# Side-chain changes at the interface of a minibinder and a CRM domain-containing protein

The starting design was a helical minibinder of 93 residues, modelled against a CRM domain-containing protein from Verrucomicrobiota. Every structure and every judgement about binding described here came from computation, and none was measured.

Target sequence: MSAPLTTRQICDLRGRAQRLEAVLKLGKLGITDGFLKSVNEALDQHELIKIKFADLKDQKRELAPQLATLTTSTLVTLIGNVAVLYRQQADPEKRKVDLD

Starting design: EEIEEFLENPFVTEFYIAEFKDFAEDLEEEHGKEFRKIFNEVLEIAEEAKSFSEFFRVVRKKFGGSTLRLVDADEEDIDNILAMYLYLKRLLQ

In silico complex, binder last:
């Protein structure tokens, strides 16, 4: 049903991430239902967001893919303590990120 | 290999450099002299490396295992190592 992102699309999203200001912080409580709600709302609004690991940094390589799975989003990259997530807005009129 | 394809997008390069710089500052605050020692060793490797591939191989060989967690250059985290390389080369300009 959904198509996975191509390597070219991922590279494009990584370039767009440079300008992002929509940042959520993952704290010591980890991936909570409240955090997931916040992430899903941010993805709906911005499509491309940054998640900064303010805590649990030694678990980031496990938590970042889990977060993408739980929000049905794509983990675009993980650099330092920042993960970039992407999920296309289902409503074409609300979309802000054009991959083509 | 294909990692150099990302270097064609200047926004990817600037993103990698900015995020690694912030990360390195956090590590220095957290670890002090231990981080500084490792950082200086990696900087020397970057200065001598003629390509990212050479840098990557040397860093992995020298810093494999738990030591790389302080610089977060895990052997499987090629993107973070690329960000480190780009940042260090920027400093060496």
């Amino acid at each position: 049903m959904s198509a996975p992102l191509t390597t070219r699309q991922i590279c494009d999203l990584r370039g767009r991430a440079q300008r992002l200001e929509a940042v959520l912080k993952l704290g010591k409580l980890g991936i909570t239902d409240g955090f997931l709600k916040s992430v899903n709302e941010a993805l709906d609004q911005h499509e491309l967001i940054k998640i900064k690991f303010a805590d649990l940094k030694d678990q980031k390589r496990e938590l970042a893919p889990q977060l993408a799975t739980l929000t049905t989003s794509t983990l675009v990259t993980l650099i330092g303590n920042v993960a970039v997530l992407y999920r296309q807005q289902a409503d074409p009129e609300k979309r802000k990120v054009d991959l083509d | 290999e294909e990692i150099e394809e990302f270097l064609e997008n200047p926004f990817v390069t600037e993103f990698y450099i900015a995020e690694f710089k912030d990360f390195a500052e956090d590590l220095e605050e957290e670890h002090g002299k231990e981080f500084r020692k490792i950082f200086n060793e990696v900087l020397e490797i970057a200065e001598e490396a003629k390509s990212f591939s050479e840098f990557f191989r040397v860093v992995r060989k020298k810093f494999g295992g738990s030591t790389l967690r302080l610089v977060d250059a895990d052997e499987e985290d090629i993107d973070n190592i690329l960000a480190m390389y780009l940042y260090l080369k920027r400093l060496l300009q």

The binder lay across a helix and the neighbouring strands of the target. At its N-terminal end, F6, N9, F11 and V12 covered target C11, R14 and G15. Along its second helix, E14 touched target Q18, F15 packed against target A17, Q18, T77 and V84, and Y16 rested on target I79 while hydrogen-bonding to R14. Binder E19 formed a salt bridge with target K50 and packed on I79 and V82, and binder F23 covered the target loop at G80 and N81.

Further along the binder, the loop residues D72, D74 and D77 paired with target R61, and D72 also with K60. In the sixth helix, D79 paired with target R14, N80 hydrogen-bonded to the backbone of target G80, and A83 lay against target I79.

All changes were made in the binder. Each mutant was built on and compared with the baseline, the best design up to that point.

## 1. D72K

D72K left predicted binding about the same. The aspartate had formed salt bridges with target K60 and R61, where a lysine would face like charges. The mutant could not be placed on the target with confidence, so the tie was weak evidence that the reversal was tolerated. The starting design remained the baseline.

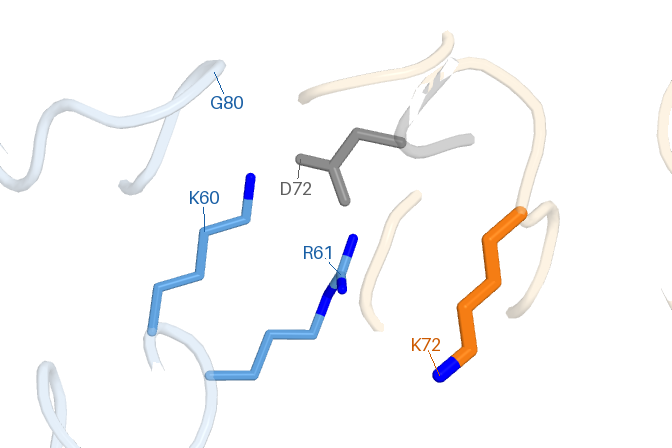
D72K laid onto the earlier pose near target K60, R61 and G80, with the old side chain gray, the new one orange and target residues blue. These views use one predicted model apiece and draw its polar contacts as dashes; the text counts only contacts that most of the models share.

## 2. D26G + D72T + A83R

The predicted effect of D26G + D72T + A83R was negative. In the baseline, D26 had only grazed target K52, D72 had paired with K60 and R61, and A83 had sat against target I79. No reliable pose emerged. The loss of acids, a glycine within a helix or a bulky arginine beside I79 could each have contributed, and none was kept.

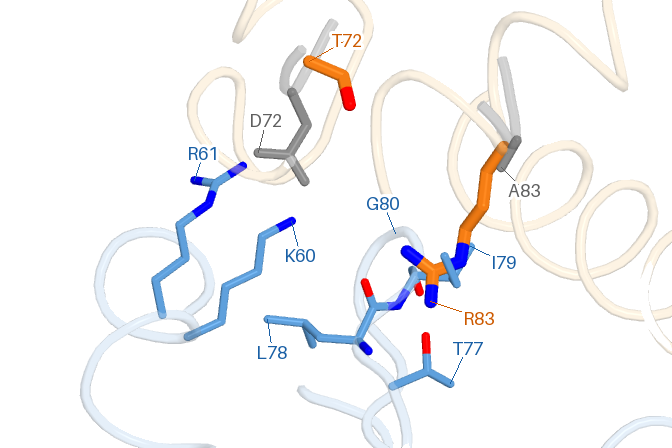
D72T and A83R laid onto the earlier pose beside target K60, R61, I79 and G80.

## 3. V12A

V12A performed about as well as the baseline in silico. The smaller side chain gave up target C11 but still packed on R14. Elsewhere, binder F15 reached target K50 and binder D79 gained a hydrogen bond to target T77, which may have offset the loss. Valine was retained.

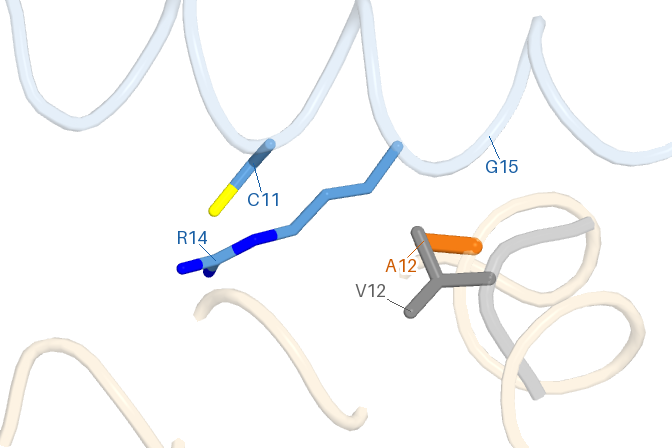
V12A beside target C11, R14 and G15.

## 4. F15Q + A83N

F15Q + A83N was predicted to bind worse and was discarded. Both changes put polar amides at largely nonpolar contacts, those of F15 with target A17, Q18, T77 and V84 and of A83 with target I79. Burying an amide without a partner is costly, but the placement of the mutant was uncertain and neither change could be singled out.

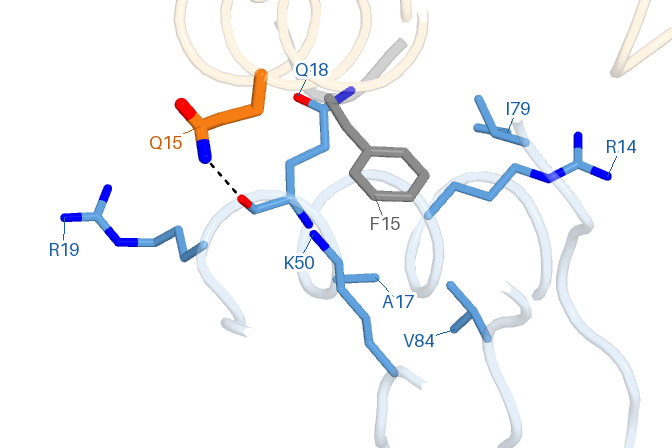
F15Q among target residues including A17, Q18, I79 and V84.

## 5. E19M

E19M was not expected to alter affinity appreciably. Methionine, in the middle of the second helix, preserved the packing on target I79 and V82 but lost the salt bridge to K50, while binder D79 gained a hydrogen bond to target T77. The charge therefore seemed dispensable when the packing survived. The baseline kept its glutamate.

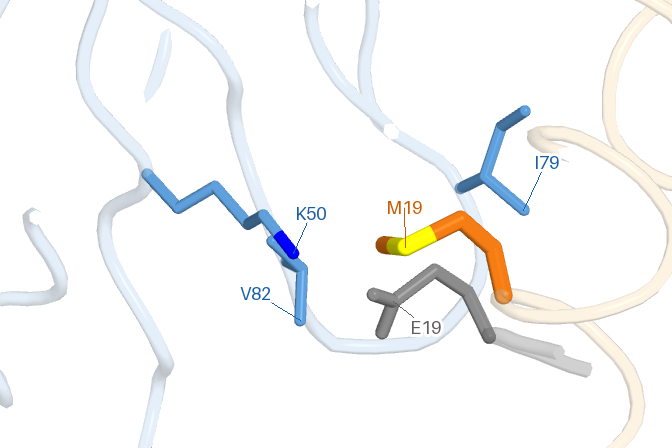
E19M with target K50, I79 and V82.

## 6. F23Y + D72G

For F23Y + D72G, the predicted effect was neutral. Tyrosine still covered target G80 and N81, and its hydroxyl added a hydrogen bond to K60. Glycine abandoned the salt bridges to target K60 and R61. A gain may have cancelled a loss, or both may have mattered little, and the pair was not adopted.

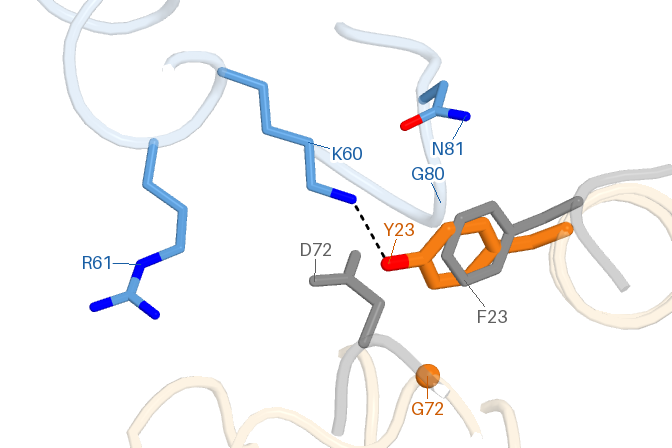
F23Y and D72G near target K60, R61, G80 and N81.

## 7. F23Q

F23Q underperformed in silico. The ring had lain over the target loop at G80 and N81, and without it the complex had no dependable pose. Since tyrosine had preserved that packing, the loop probably favored a flat aromatic face over a flexible polar chain. Phenylalanine stayed.

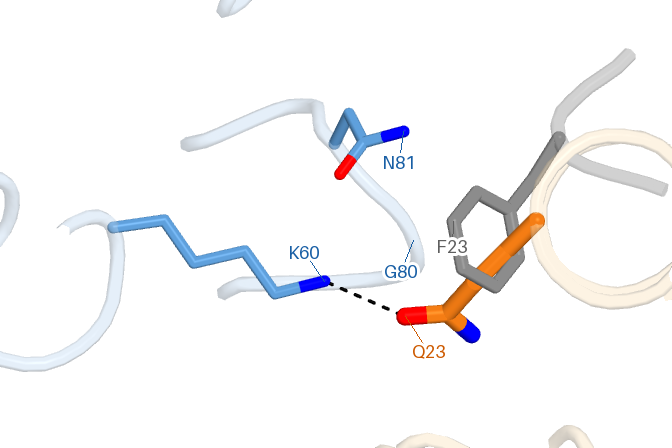
F23Q beside target K60, G80 and N81.

## 8. F15L + D26E

F15L + D26E was expected to enhance affinity greatly and became the new baseline. Leucine kept the contacts with target A17 and Q18, left T77 and V84, and packed on R14. At position 26, where aspartate had scarcely reached target K52, glutamate formed salt bridges with K52 and K57 and a hydrogen bond to N81. Binder F6 also extended its packing to target T7 and I10.

One extra methylene plausibly brought the carboxylate within reach of the lysines, and leucine may have let the binder settle closer to the target helix. Because the changes came together, the credit could not be divided.

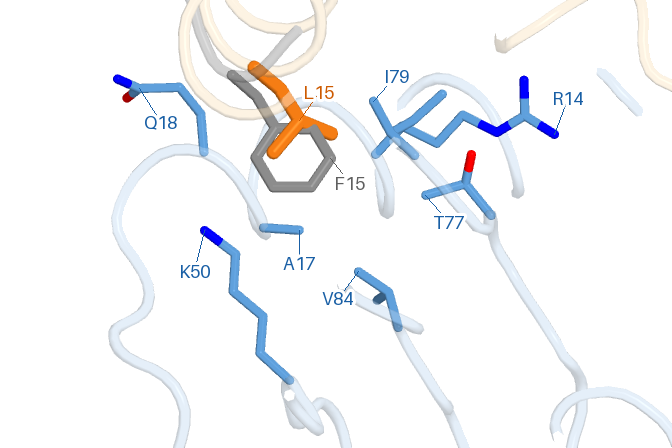
F15L with target R14, A17, Q18, T77 and V84.

## 9. F6A + Y16M + D74M

F6A + Y16M + D74M was predicted to bind worse than the new baseline and was dropped. F6 had covered target T7, I10, C11 and R14, whereas alanine only brushed C11. Methionine at 16 lost the hydrogen bond to target R14 and most of the contact with I79, and methionine at 74 left target R61.

Binder N9 also lost target C11, and binder E30 lost a salt bridge to target K57. A new hydrogen bond from binder N80 to the backbone of target L78 apparently did not make up for this widespread thinning.

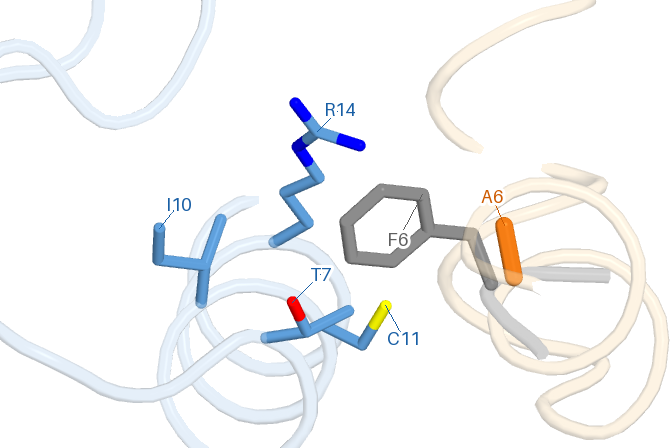
F6A against target T7, I10, C11 and R14.

## 10. E14K + L15I

The predicted effect of E14K + L15I was strongly negative, and the baseline stood. E14 had packed on target Q18, and L15 on R14, A17 and Q18, but the mutant found no trustworthy position. Lysine added positive charge near an already basic surface, while isoleucine branches close to the backbone and suits a helix less well than leucine. Either could have been responsible.

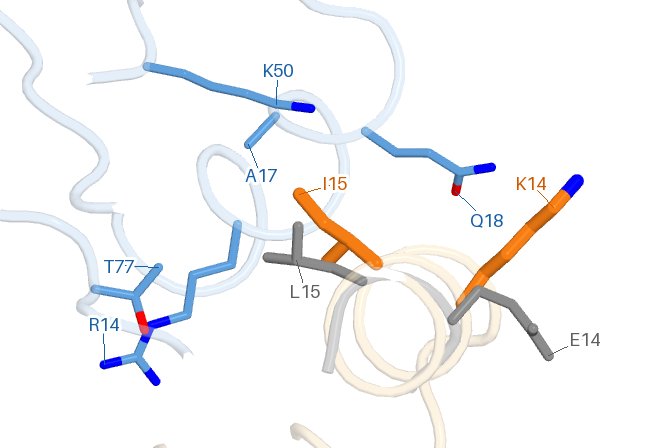
L15I and E14K near target R14, A17 and Q18.

## 11. E2N + L15M

E2N + L15M underperformed the baseline in silico and was set aside. Asparagine lost the contact that E2, in the first helix, had made with target T7. Methionine held on to target A17 and Q18 but no longer packed on R14. Leucine's compact fork may have fitted better, although the loss at position 2 was an equally possible cause.

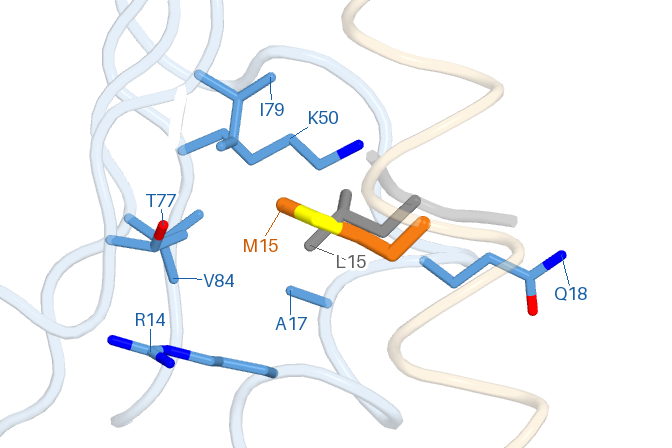
L15M with target R14, A17 and Q18.

## 12. E5M

E5M was predicted to bind better and was carried forward into the baseline. Glutamate had touched only target T7, whereas methionine packed on T7, R8 and C11. As this was a single change, the gain belonged to position 5. A flexible nonpolar chain probably suited the cysteine and the aliphatic parts of its neighbours on the target helix.

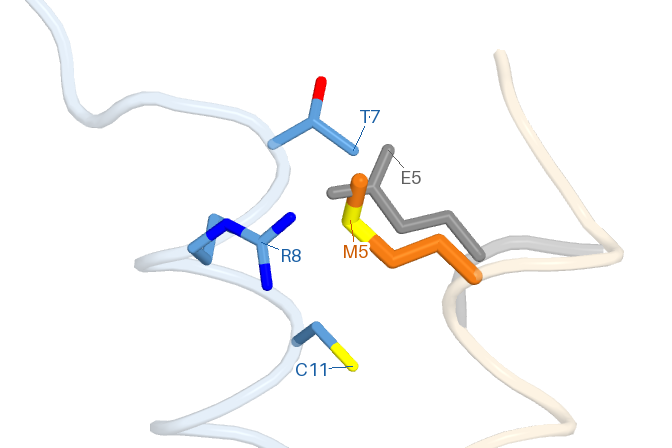
E5M against target T7, R8 and C11.

## 13. Y16Q

Y16Q was expected to reduce affinity sharply. Tyrosine had joined two parts of the target, packing on the strand residue I79 and hydrogen-bonding to the helix residue R14. With glutamine, the binding mode could not be resolved. Glutamine can also form hydrogen bonds, so the missing ring was the likelier cause, and tyrosine was kept.

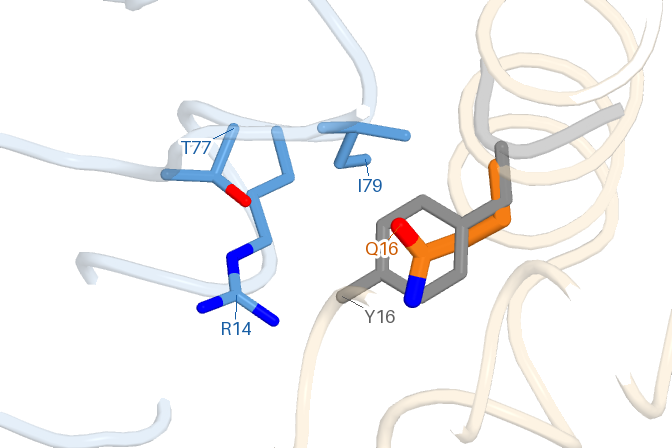
Y16Q near target R14, T77 and I79.

## 14. L15V + E19V

L15V + E19V was predicted to bind far worse and was rejected. L15 had packed on target R14, A17 and Q18, and E19 had spanned K50, I79 and V82. No convincing arrangement remained. Methionine had been tolerated at 19, so lost charge alone was an unlikely explanation. Two short, β-branched side chains may have fallen short of the target or weakened the second helix.

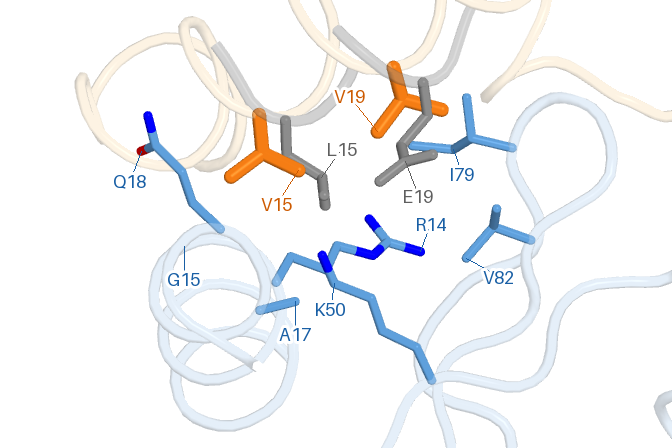
L15V and E19V facing target R14, A17, Q18, K50, I79 and V82.

## 15. F6Y + L15N + E26Y

F6Y + L15N + E26Y underperformed by a wide margin in silico, leaving the baseline as it was. The changes added a hydroxyl to the ring lying on target T7, I10, C11 and R14, made position 15 polar, and removed the carboxylate paired with target K52 and K57. The last two seemed the more disruptive chemically, but the pose was too uncertain to show this.

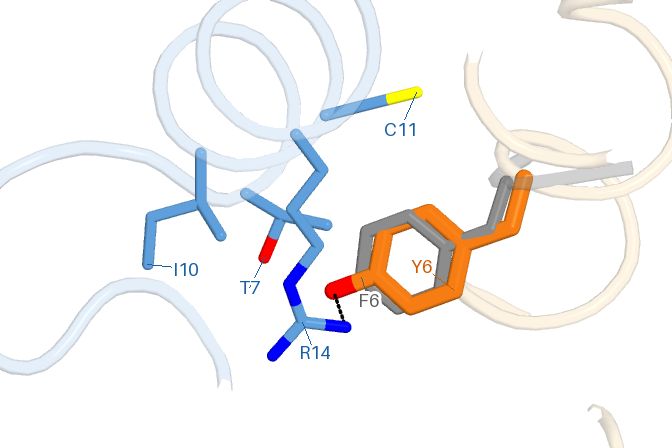
F6Y beside target T7, I10, C11 and R14.

## 16. E1V + M5F + V12I

The predicted effect of E1V + M5F + V12I was a large negative one, and the mutant went no further. Position 1 had no lasting target contact with either residue. Phenylalanine touched target T7, R8 and C11 as methionine had, and isoleucine touched C11 and R14 as valine had. Binder N80 even gained a hydrogen bond to the backbone of target L78. The contacts did not explain the result, though crowding around target C11 was conceivable.

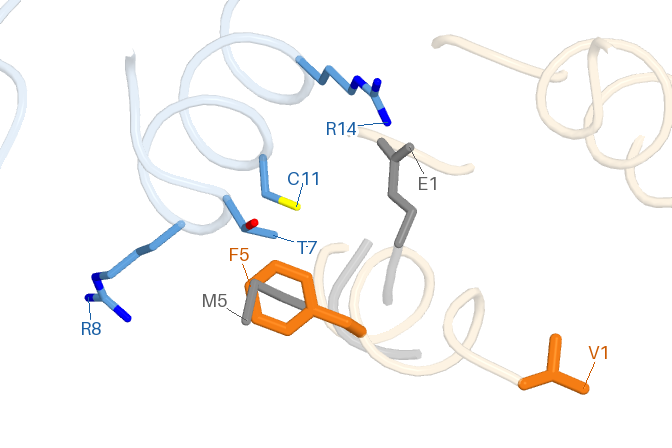
M5F and E1V with target T7, R8, C11 and R14.

## 17. E1S + F6D + F11D

E1S + F6D + F11D outperformed the baseline in silico and replaced it. Serine at the terminus stayed clear of the target, and aspartate at 11 packed on target G15 as phenylalanine had. At position 6, broad packing on target T7, I10, C11 and R14 gave way to a salt bridge with R14, and binder E2 formed another with the same arginine.

Acids plausibly complemented this basic helix, while binder M5 still covered T7 and C11. Unlike the earlier alanine, D6 offered a new interaction in place of the ring, although no mutant isolated its contribution.

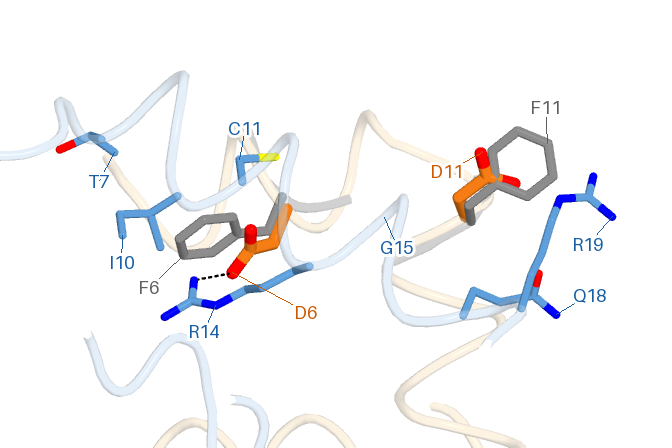
F6D and F11D along the target helix bearing C11, R14, G15 and Q18.

## 18. N80V

N80V was expected to reduce affinity, so asparagine was retained. Its amide had hydrogen-bonded to the backbone of target G80, which a valine side chain cannot do, and valine only skimmed target R61, L78 and I79. Binder D79 also lost its salt bridge to target R14. New packing of binder D72 on target K60 and of binder D79 on target I79 seemed a poor exchange for these polar links.

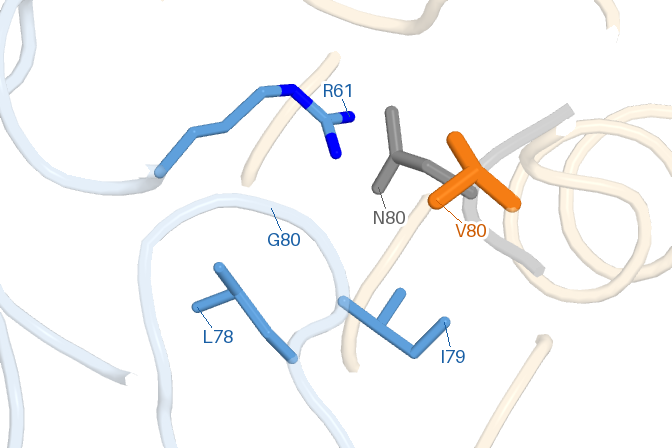
N80V near target R61, L78, I79 and G80.

## 19. N9Y + E14A

N9Y + E14A was predicted to bind much worse and was not kept. The loop residue N9 had only lightly touched target C11 and G15, whereas tyrosine packed on C11. Alanine at 14 still contacted target Q18. These contacts gave no clear reason for the decline. Asparagine may have helped to start the second helix, or glutamate may have contributed through its charge.

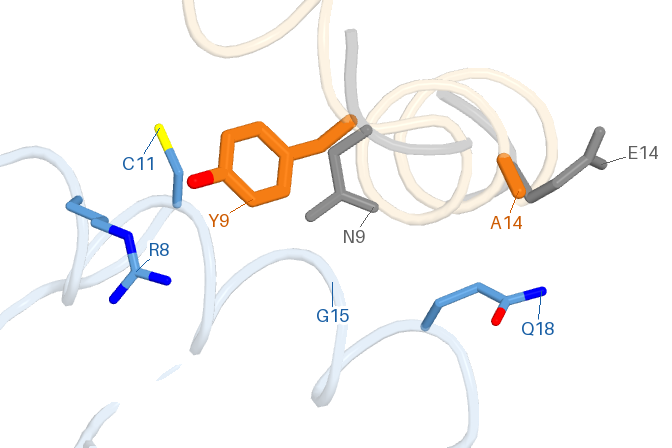
N9Y and E14A with target R8, C11, G15 and Q18.

## The final design

The best design overall was mutant 17, which carried E1S + E5M + F6D + F11D + F15L + D26E relative to the start. It was predicted to bind far better than the starting design, and its interface was modelled with confidence.

Final design: SEIEMDLENPDVTELYIAEFKDFAEELEEEHGKEFRKIFNEVLEIAEEAKSFSEFFRVVRKKFGGSTLRLVDADEEDIDNILAMYLYLKRLLQ

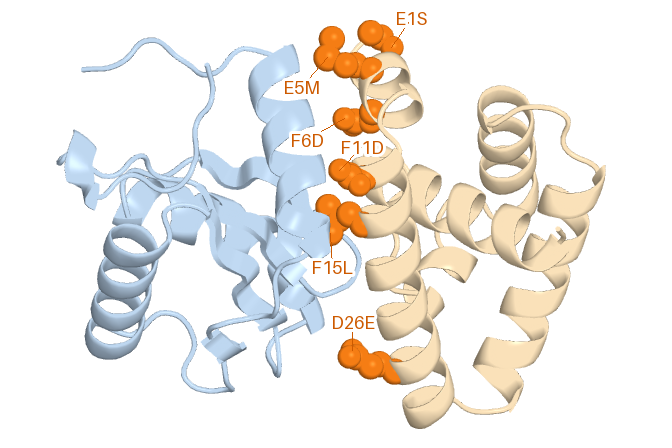
The final complex, with the target pale blue, the binder pale orange and the side chains that differ from the start as orange spheres.

## What the predictions favored against this target

The predictions favored nonpolar packing along the binder's first two helices. Methionine at 5 suited target T7, R8 and C11. Leucine at 15 suited target R14, A17 and Q18, although every alternative there was tested alongside other changes. Tyrosine at 16 over target I79 and an aromatic ring at 23 over G80 and N81 both appeared important. Position 19 accepted glutamate or methionine, each long enough to pack on target I79 and V82.

Around this packing, the favored design met the target's positive charges with acids: binder E2, D6 and D79 at target R14, binder E26 at K52 and K57, and binder D72 and D77 at K60 and R61. D72 seemed replaceable. Binder N80 supplied a hydrogen bond to the backbone of target G80 and was preferred to valine.

The clearest changes to avoid, each predicted to weaken binding on its own, were glutamine at 16 or 23 and valine at 80. Combined changes also argued, less directly, against polar or β-branched residues at 15, replacing the small A83, removing E14 or E26, and adding bulk around target C11.